A phenylalanine on a target loop lay beside an exposed strand edge, and a 69-residue minibinder was modelled against both. The target was a GLPGLI family protein from Chryseobacterium. Every verdict on binding here was a prediction drawn from a computed structure, and neither structures nor outcomes were measured.

Target: MKNFTLIPVLILNSFLYSQQKIEIRIKRIIEFEKSYVFKFKNLKTRKVDYFFSYKKDTCDSGAKICKGKKYVIVMSEFTIPHQNDGNTYLMQIDDFTLPSDYKLYYSDNVKGLYVCK

Starting binder: MPKIRAAYILLTPNGERLALVLVTEENELLIYPVDSEEEAERIAREYGFDPEYFLYGPNGPKKRKRPAQ

Modelled complex:
Amino acid sequence: MKNFTLIPVLILNSFLYSQQKIEIRIKRIIEFEKSYVFKFKNLKTRKVDYFFSYKKDTCDSGAKICKGKKYVIVMSEFTIPHQNDGNTYLMQIDDFTLPSDYKLYYSDNVKGLYVCK
Amino acid sequence: MPKIRAAYILLTPNGERLALVLVTEENELLIYPVDSEEEAERIAREYGFDPEYFLYGPNGPKKRKRPAQ
């Protein structure tokens, strides 16, 4: 006979998955006038990319980011509206120009040189 | 001063600022850290733009409704 206990929990899993905690290793820290730019390796995908923080942002407490160390960072890819318009864009923040074939991320839990608790 | 064709103010999900982005006619994205929305609007208007606001979310930036004033 039939019977399912089904709980069609239509979970917003796609929404939760977009808020990603990513384990990374810091490869390089580059200081500019108003920002820091961090070259990092994603330890699961092995990809190397960049994220940035603003120097004026502060945390009450956190772990200092040092070259070669591992951290868990909450980050998302930085994009602009209508980026899929067929154009190739050269991204620049402060005096940093993002190299080709790399992505730029922003982070919710990094302020200045610190991973905020 | 580079020739600008678009200006965006990109906000974090909680409505705080993230960046002013100016798009040049040479397809450069100039990302400016800003201290406030007022600073971002002032800079965009100096380039002659009434900037569009976008709120970052899990699927990238989405246009923010204009606040009622």
């Amino acid at each position: 006979m039939k019977n399912f206990t089904l709980i069609p929990v239509l979970i917003l899993n796609s929404f939760l998955y977009s808020q990603q905690k990513i384990e990374i290793r810091i490869k390089r820290i580059i200081e500019f006038e108003k920002s820091y730019v961090f070259k990092f390796k994603n330890l699961k995908t092995r990809k190397v990319d960049y994220f940035f923080s603003y120097k004026k942002d502060t945390c009450d407490s956190g772990a200092k980011i040092c070259k070669g160390k591992k951290y868990v960072i909450v980050m998302s890819e930085f994009t602009i509206p209508h980026q899929n318009d067929g154009n190739t864009y050269l991204m620049q923040i402060d005096d940093f120009t993002l190299p080709s074939d790399y992505k730029l991320y922003y982070s919710d839990n990094v302020k200045g040189l610190y991973v905020c608790k | 001063m580079p020739k600008i064709r678009a200006a965006y103010i990109l906000l974090t999900p909680n409505g705080e600022r993230l960046a002013l982005v100016l798009v040049t006619e040479e397809n450069e994205l100039l990302i400016y850290p800003v201290d406030s929305e007022e600073e971002a609007e002032r800079i965009a208007r100096e380039y002659g733009f009434d900037p569009e606001y976008f709120l970052y979310g899990p699927n990238g930036p989405k246009k923010r409704k204009r606040p009622a004033q």

The binder's third strand paired with the target's backbone at Leu90 and Gln92. All swaps were made in the binder, each on the best sequence so far, called the working design.

## Design 1: Tyr8 and Leu29

Tyr8 to Thr came with Leu29 to Ser. Tyr8 had rested on target Pro81, and Leu29 on target Ile80, Tyr89 and Met91. The pair was predicted to be deleterious. Ser29 kept the strand pairing and hydrogen-bonded to target Gln83 but left Ile80 and Tyr89, while Thr8 only grazed the target. Lost hydrophobic packing at either position could have been responsible.

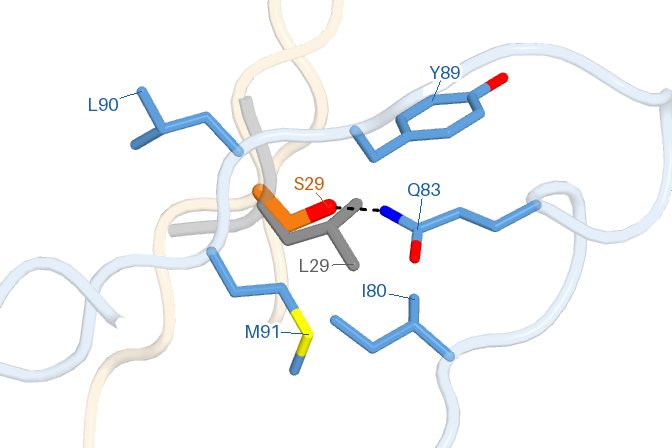
Leu29 to Ser, with the old side chain gray, the new one orange, and target Ile80, Gln83, Tyr89 and Met91 blue. The close-ups each come from a single predicted structure, whose polar contacts are dashed; the description keeps to bonds found in a majority of the models.

## Design 2: Asn27 and Tyr56

Asn27 to Gly changed a third-strand residue lying against target Asn87 and Tyr89, and Tyr56 to Asp a loop residue hydrogen-bonded to the backbone of target Thr79. Together they were predicted to be deleterious. Gly27 retained only its backbone bond to target Leu90, and Asp56 bonded to target Tyr106. Flexible glycine may have loosened the strand, though neither swap was isolated.

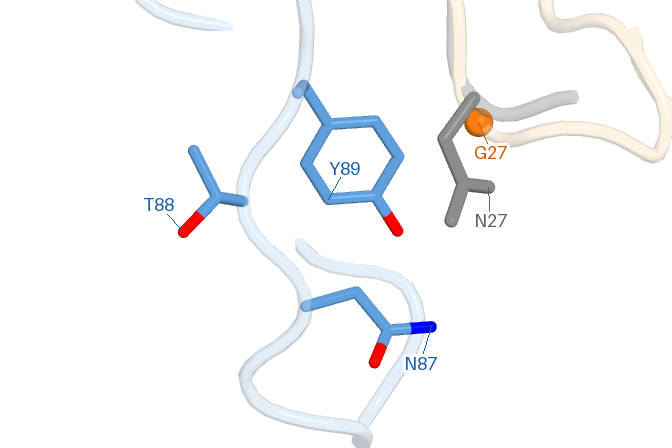
Asn27 to Gly beside target Asn87, Thr88 and Tyr89.

## Design 3: Asn27

Asn27 to Leu replaced the amide next to target Asn87 and Tyr89 with a similarly sized hydrocarbon. The predicted effect was neutral. Leucine preserved that packing and the backbone bond, suggesting that the position did not need a polar group.

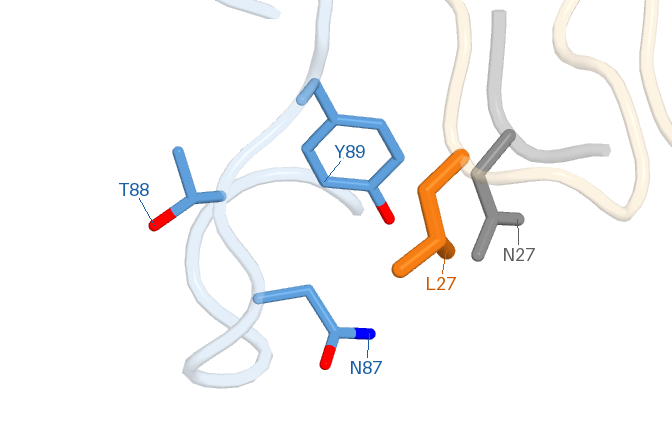
Asn27 to Leu near target Asn87, Thr88 and Tyr89.

## Design 4: Pro61

Pro61 to Ile altered a loop residue that leaned on target Pro81. It was predicted to be neutral. Ile61 found no lasting contact, so the proline's packing was probably dispensable.

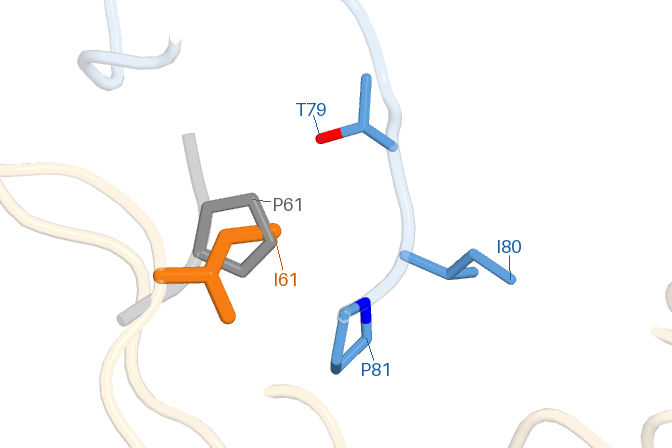
Pro61 to Ile with target Thr79, Ile80 and Pro81.

## Design 5: Arg17 and Phe54

Arg17 to Pro and Phe54 to Lys changed loop residues that had, respectively, formed a salt bridge with target Asp57 and covered target Pro81. The combination was predicted to be deleterious. Neither replacement held a contact, and the binder shifted. Proline's restricted backbone or the missing aromatic ring might explain the cost.

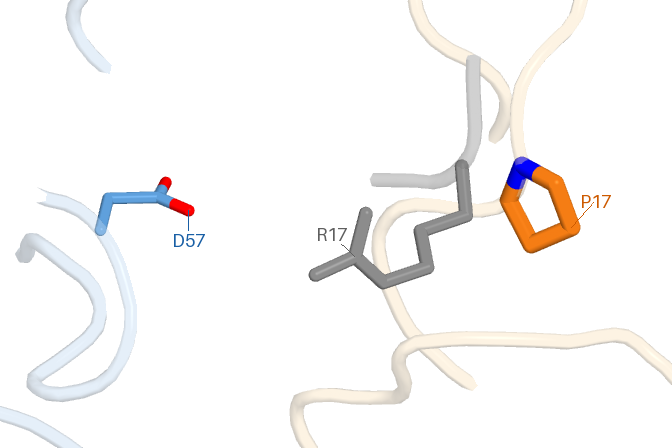
Arg17 to Pro with target Asp57.

## Design 6: Leu18

Leu18 to Met changed a second-strand residue that just brushed target Tyr54. The prediction was neutral. Met18 made a backbone hydrogen bond to that tyrosine, and binder Ile31 gained contacts with target Met91 and Asp94. One hydrophobic side chain apparently served as well as the other.

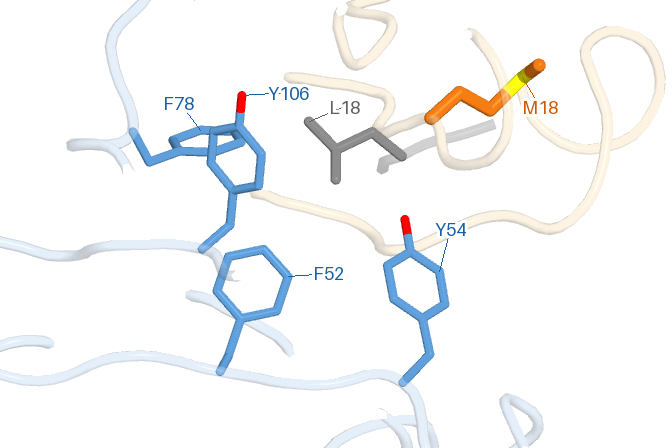
Leu18 to Met among target Phe52, Tyr54, Phe78 and Tyr106.

## Design 7: Ile31

Ile31 to Glu changed a third-strand residue that nestled against target Phe78, Gln92 and Ile93 and paired with the Gln92 backbone. This swap was predicted to be strongly deleterious. The binder could no longer be placed reliably, leaving its contacts unknown. Most likely, the largely hydrophobic patch could not repay the cost of stripping water from a carboxylate.

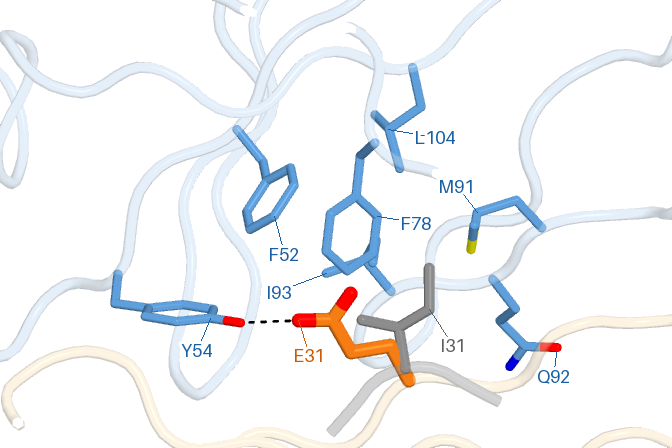
Ile31 to Glu with target Phe78, Met91, Gln92 and Ile93.

## Design 8: Ile9

Ile9 to Leu moved a methyl branch on a first-strand residue with no persistent target contact. The swap was predicted to be beneficial, and this became the working design. Leu9 also stayed off the target. Binder Ile31 gained packing with target Met91 and a backbone bond to Asp94, while binder Leu10 left target Phe78. The fold may have adjusted, but the same Ile31 gains had appeared in neutral design 6, so the contacts did not settle the cause.

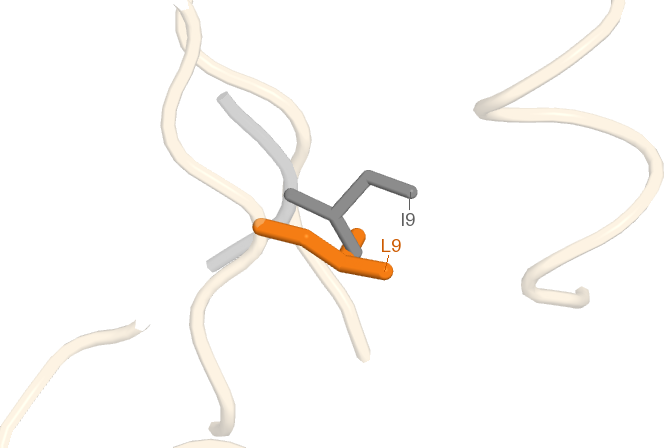
Ile9 to Leu, with no target residue near enough to draw.

## Design 9: Asn27 and Leu30

Asn27 to Gly was combined with Leu30 to Ile. Asn27 had touched target Asn87 and Tyr89 and paired with Leu90, while binder Leu30 lay against target Gln92. The design was predicted to be deleterious. Ile30 kept its contact, but Gly27 lost both packing and backbone bond. Alongside designs 2 and 3, this suggested that position 27 needed a side chain, although glycine was never tried alone.

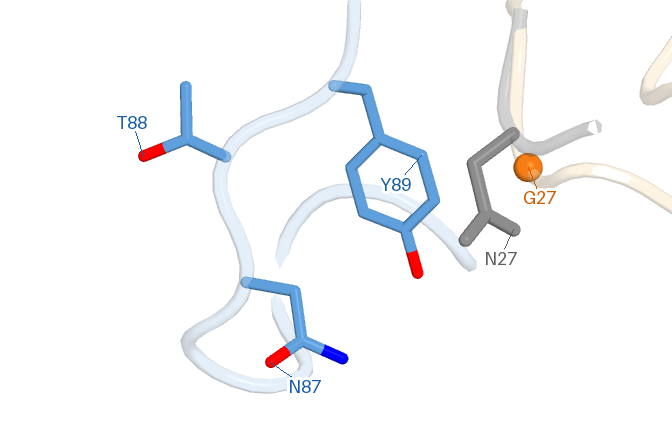
Asn27 to Gly alongside target Asn87, Thr88 and Tyr89.

## Design 10: Asn59

Asn59 to Gln lengthened a loop residue that had no stable hold on the target. It was predicted to be neutral. Gln59 had none either, which probably explained the indifference.

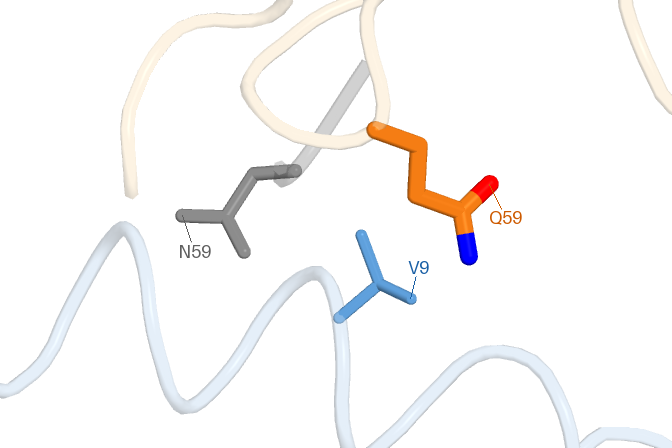
Asn59 to Gln near target Val9, with the old binder overlaid on the new pose.

## Design 11: Leu18

Leu18 to Lys changed a residue that by now made a backbone hydrogen bond to target Tyr54. The predicted effect was deleterious. That bond survived, and binder Tyr8 even gained contact with target His82, so the contacts offered no clear explanation. Since methionine had been tolerated, the position plausibly preferred an uncharged, hydrophobic side chain.

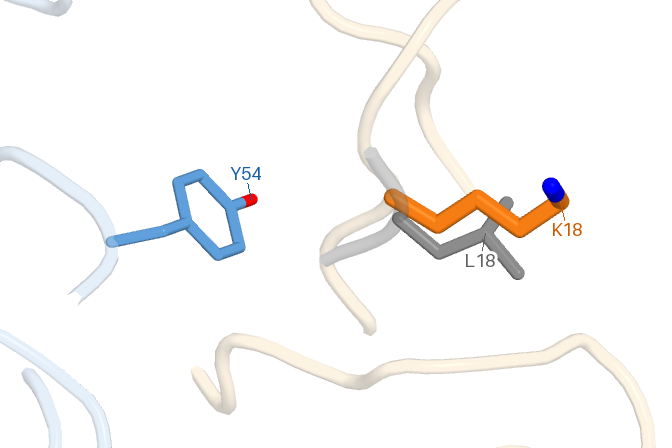
Leu18 to Lys beside target Tyr54.

## Design 12: Asn59

Asn59 to Tyr put an aromatic ring at the loop position that lacked a regular target partner. The outcome was predicted to be neutral. Tyrosine, like glutamine, formed no lasting contact, so its extra surface apparently went unused.

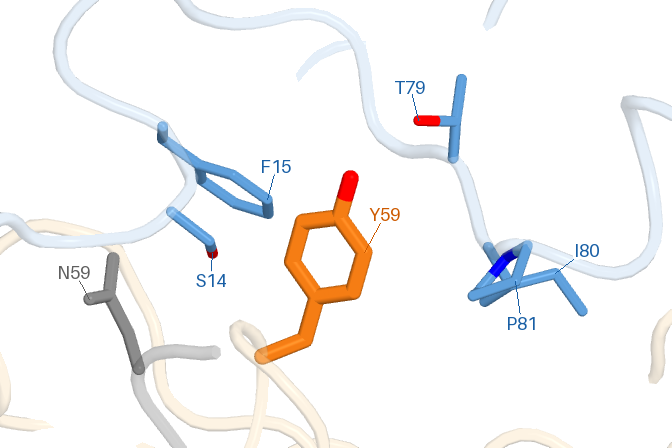
Asn59 to Tyr with target Phe15, Thr79 and Pro81, the old binder overlaid on the new pose.

## Design 13: Pro33

Pro33 to Ala changed a third-strand residue seated among target Phe52, Tyr54, Ile93 and Asp94. It was predicted to be deleterious. Of those neighbours, alanine reached only Tyr54. The proline ring probably filled this partly aromatic surface better than a methyl group could.

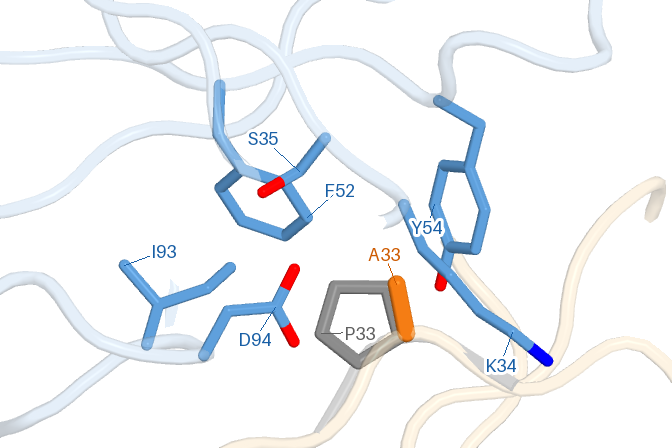
Pro33 to Ala among target Phe52, Tyr54, Ile93 and Asp94.

## Design 14: Asp35 and Glu39

Asp35 to Ile accompanied Glu39 to Asp. Loop residue Asp35 had formed salt bridges with target Lys34 and Lys56, and helical Glu39 with target Lys34. The pair was predicted to be strongly deleterious. The bridges vanished and the binder shifted, leaving Ile35 against target Tyr54 and breaking the backbone bond from Ile31 to target Asp94. Lost charge pairing was the likely cause, though each swap's share remained unknown.

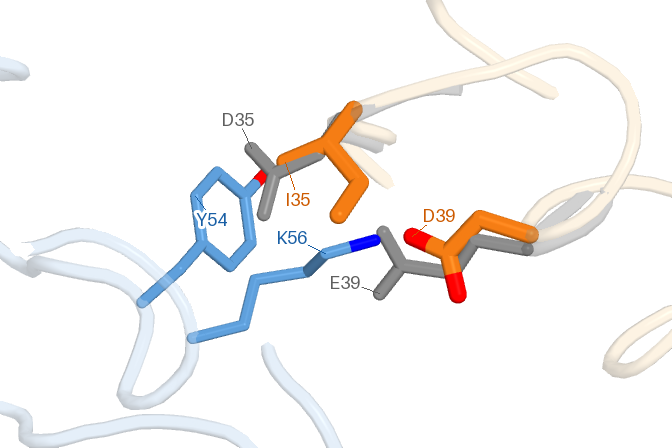
Asp35 to Ile and Glu39 to Asp with target Tyr54 and Lys56, the old binder overlaid on the new pose.

## Design 15: Arg17

Arg17 to Gln changed a residue that lay along target Tyr54 and formed a salt bridge with Asp57. The prediction was neutral. Glutamine touched both without the bridge. The charge therefore seemed optional, and its loss alone was unlikely to explain design 5.

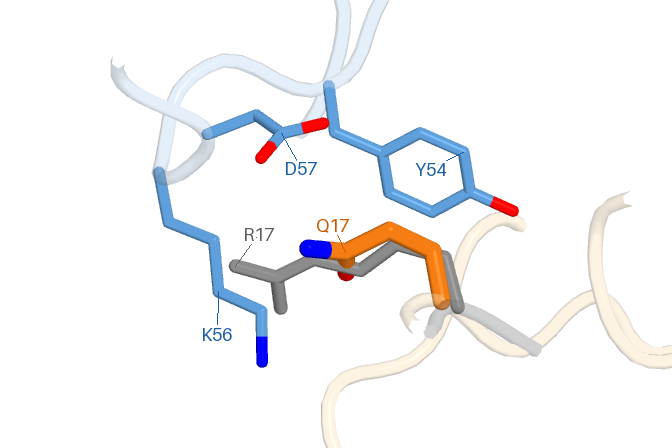
Arg17 to Gln near target Tyr54, Lys56 and Asp57.

## Design 16: Pro13 and Leu18

Pro13 to His came with Leu18 to Met. Loop residue Pro13 had rested on target Tyr106, and Leu18 had its backbone bond to target Tyr54. These swaps were predicted to be deleterious. Met18 kept the bond, whereas His13 only skimmed the target. Methionine alone had been neutral in the starting binder, making lost proline packing the likelier cause.

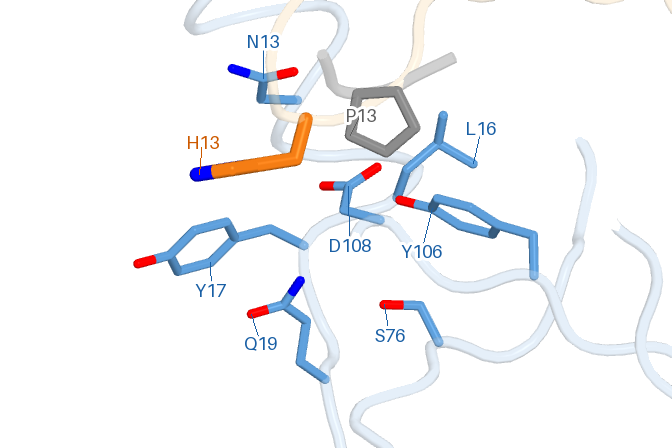
Pro13 to His with target Tyr17, Ser76, Tyr106 and Asp108.

## Design 17: Ala6 and Asn14

Ala6 to Ser was paired with Asn14 to Asp. Ala6, on the first strand, had no consistent target contact, and loop residue Asn14 lightly touched target Tyr106, Asp108 and Lys111. The pair was predicted to be beneficial and was kept. Asp14 packed against and hydrogen-bonded to target Tyr106 and formed a salt bridge with Lys111, plausibly outweighing repulsion from nearby Asp108. Ser6 stayed off the interface, but an indirect contribution could not be excluded.

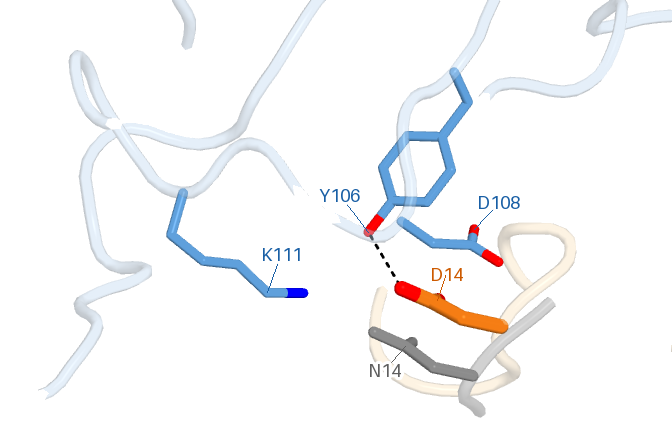
Asn14 to Asp with target Tyr106, Asp108 and Lys111.

## What the predictions favored

Design 17 was the best overall. It carried Ala6 to Ser, Ile9 to Leu and Asn14 to Asp, together predicted to be strongly beneficial relative to the start.

Final binder: MPKIRSAYLLLTPDGERLALVLVTEENELLIYPVDSEEEAERIAREYGFDPEYFLYGPNGPKKRKRPAQ

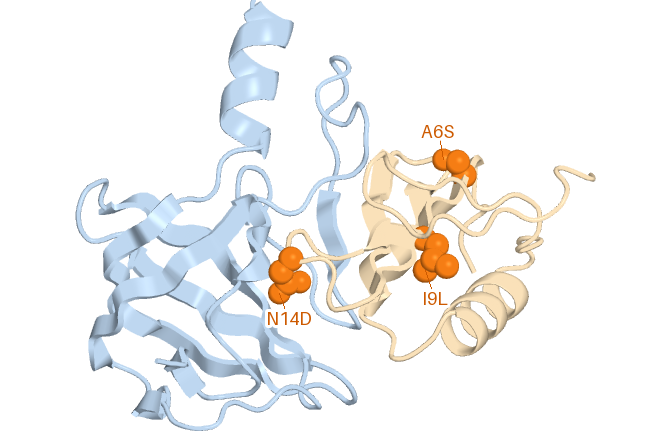
The final complex, with the target pale blue, the binder pale orange and side chains changed from the start as orange spheres.

The predictions favored a binder strand paired with target Leu90, Gln92 and Asp94 and lined with nonpolar side chains. The clearest cases were binder Ile31, against target Phe78, Met91 and Ile93, and binder Pro33, against target Phe52 and Tyr54. Paired swaps gave less direct support for Leu29 and Tyr8, and for a side chain such as Asn or Leu at position 27.

Around that strand, the favored binder had Asp35 and Glu39 facing the target's Lys34 and Lys56 patch, Pro13 on target Tyr106, and Asp14 reaching target Lys111. Leucine was preferred at binder position 9 and Leu or Met at 18, while Gln17, Gln59, Tyr59 and Ile61 were tolerated. The predictions argued against a charge at binder position 31 or 18, against trimming Pro33 and, less directly, against glycine at 27 or withdrawing the acids from the target's lysines.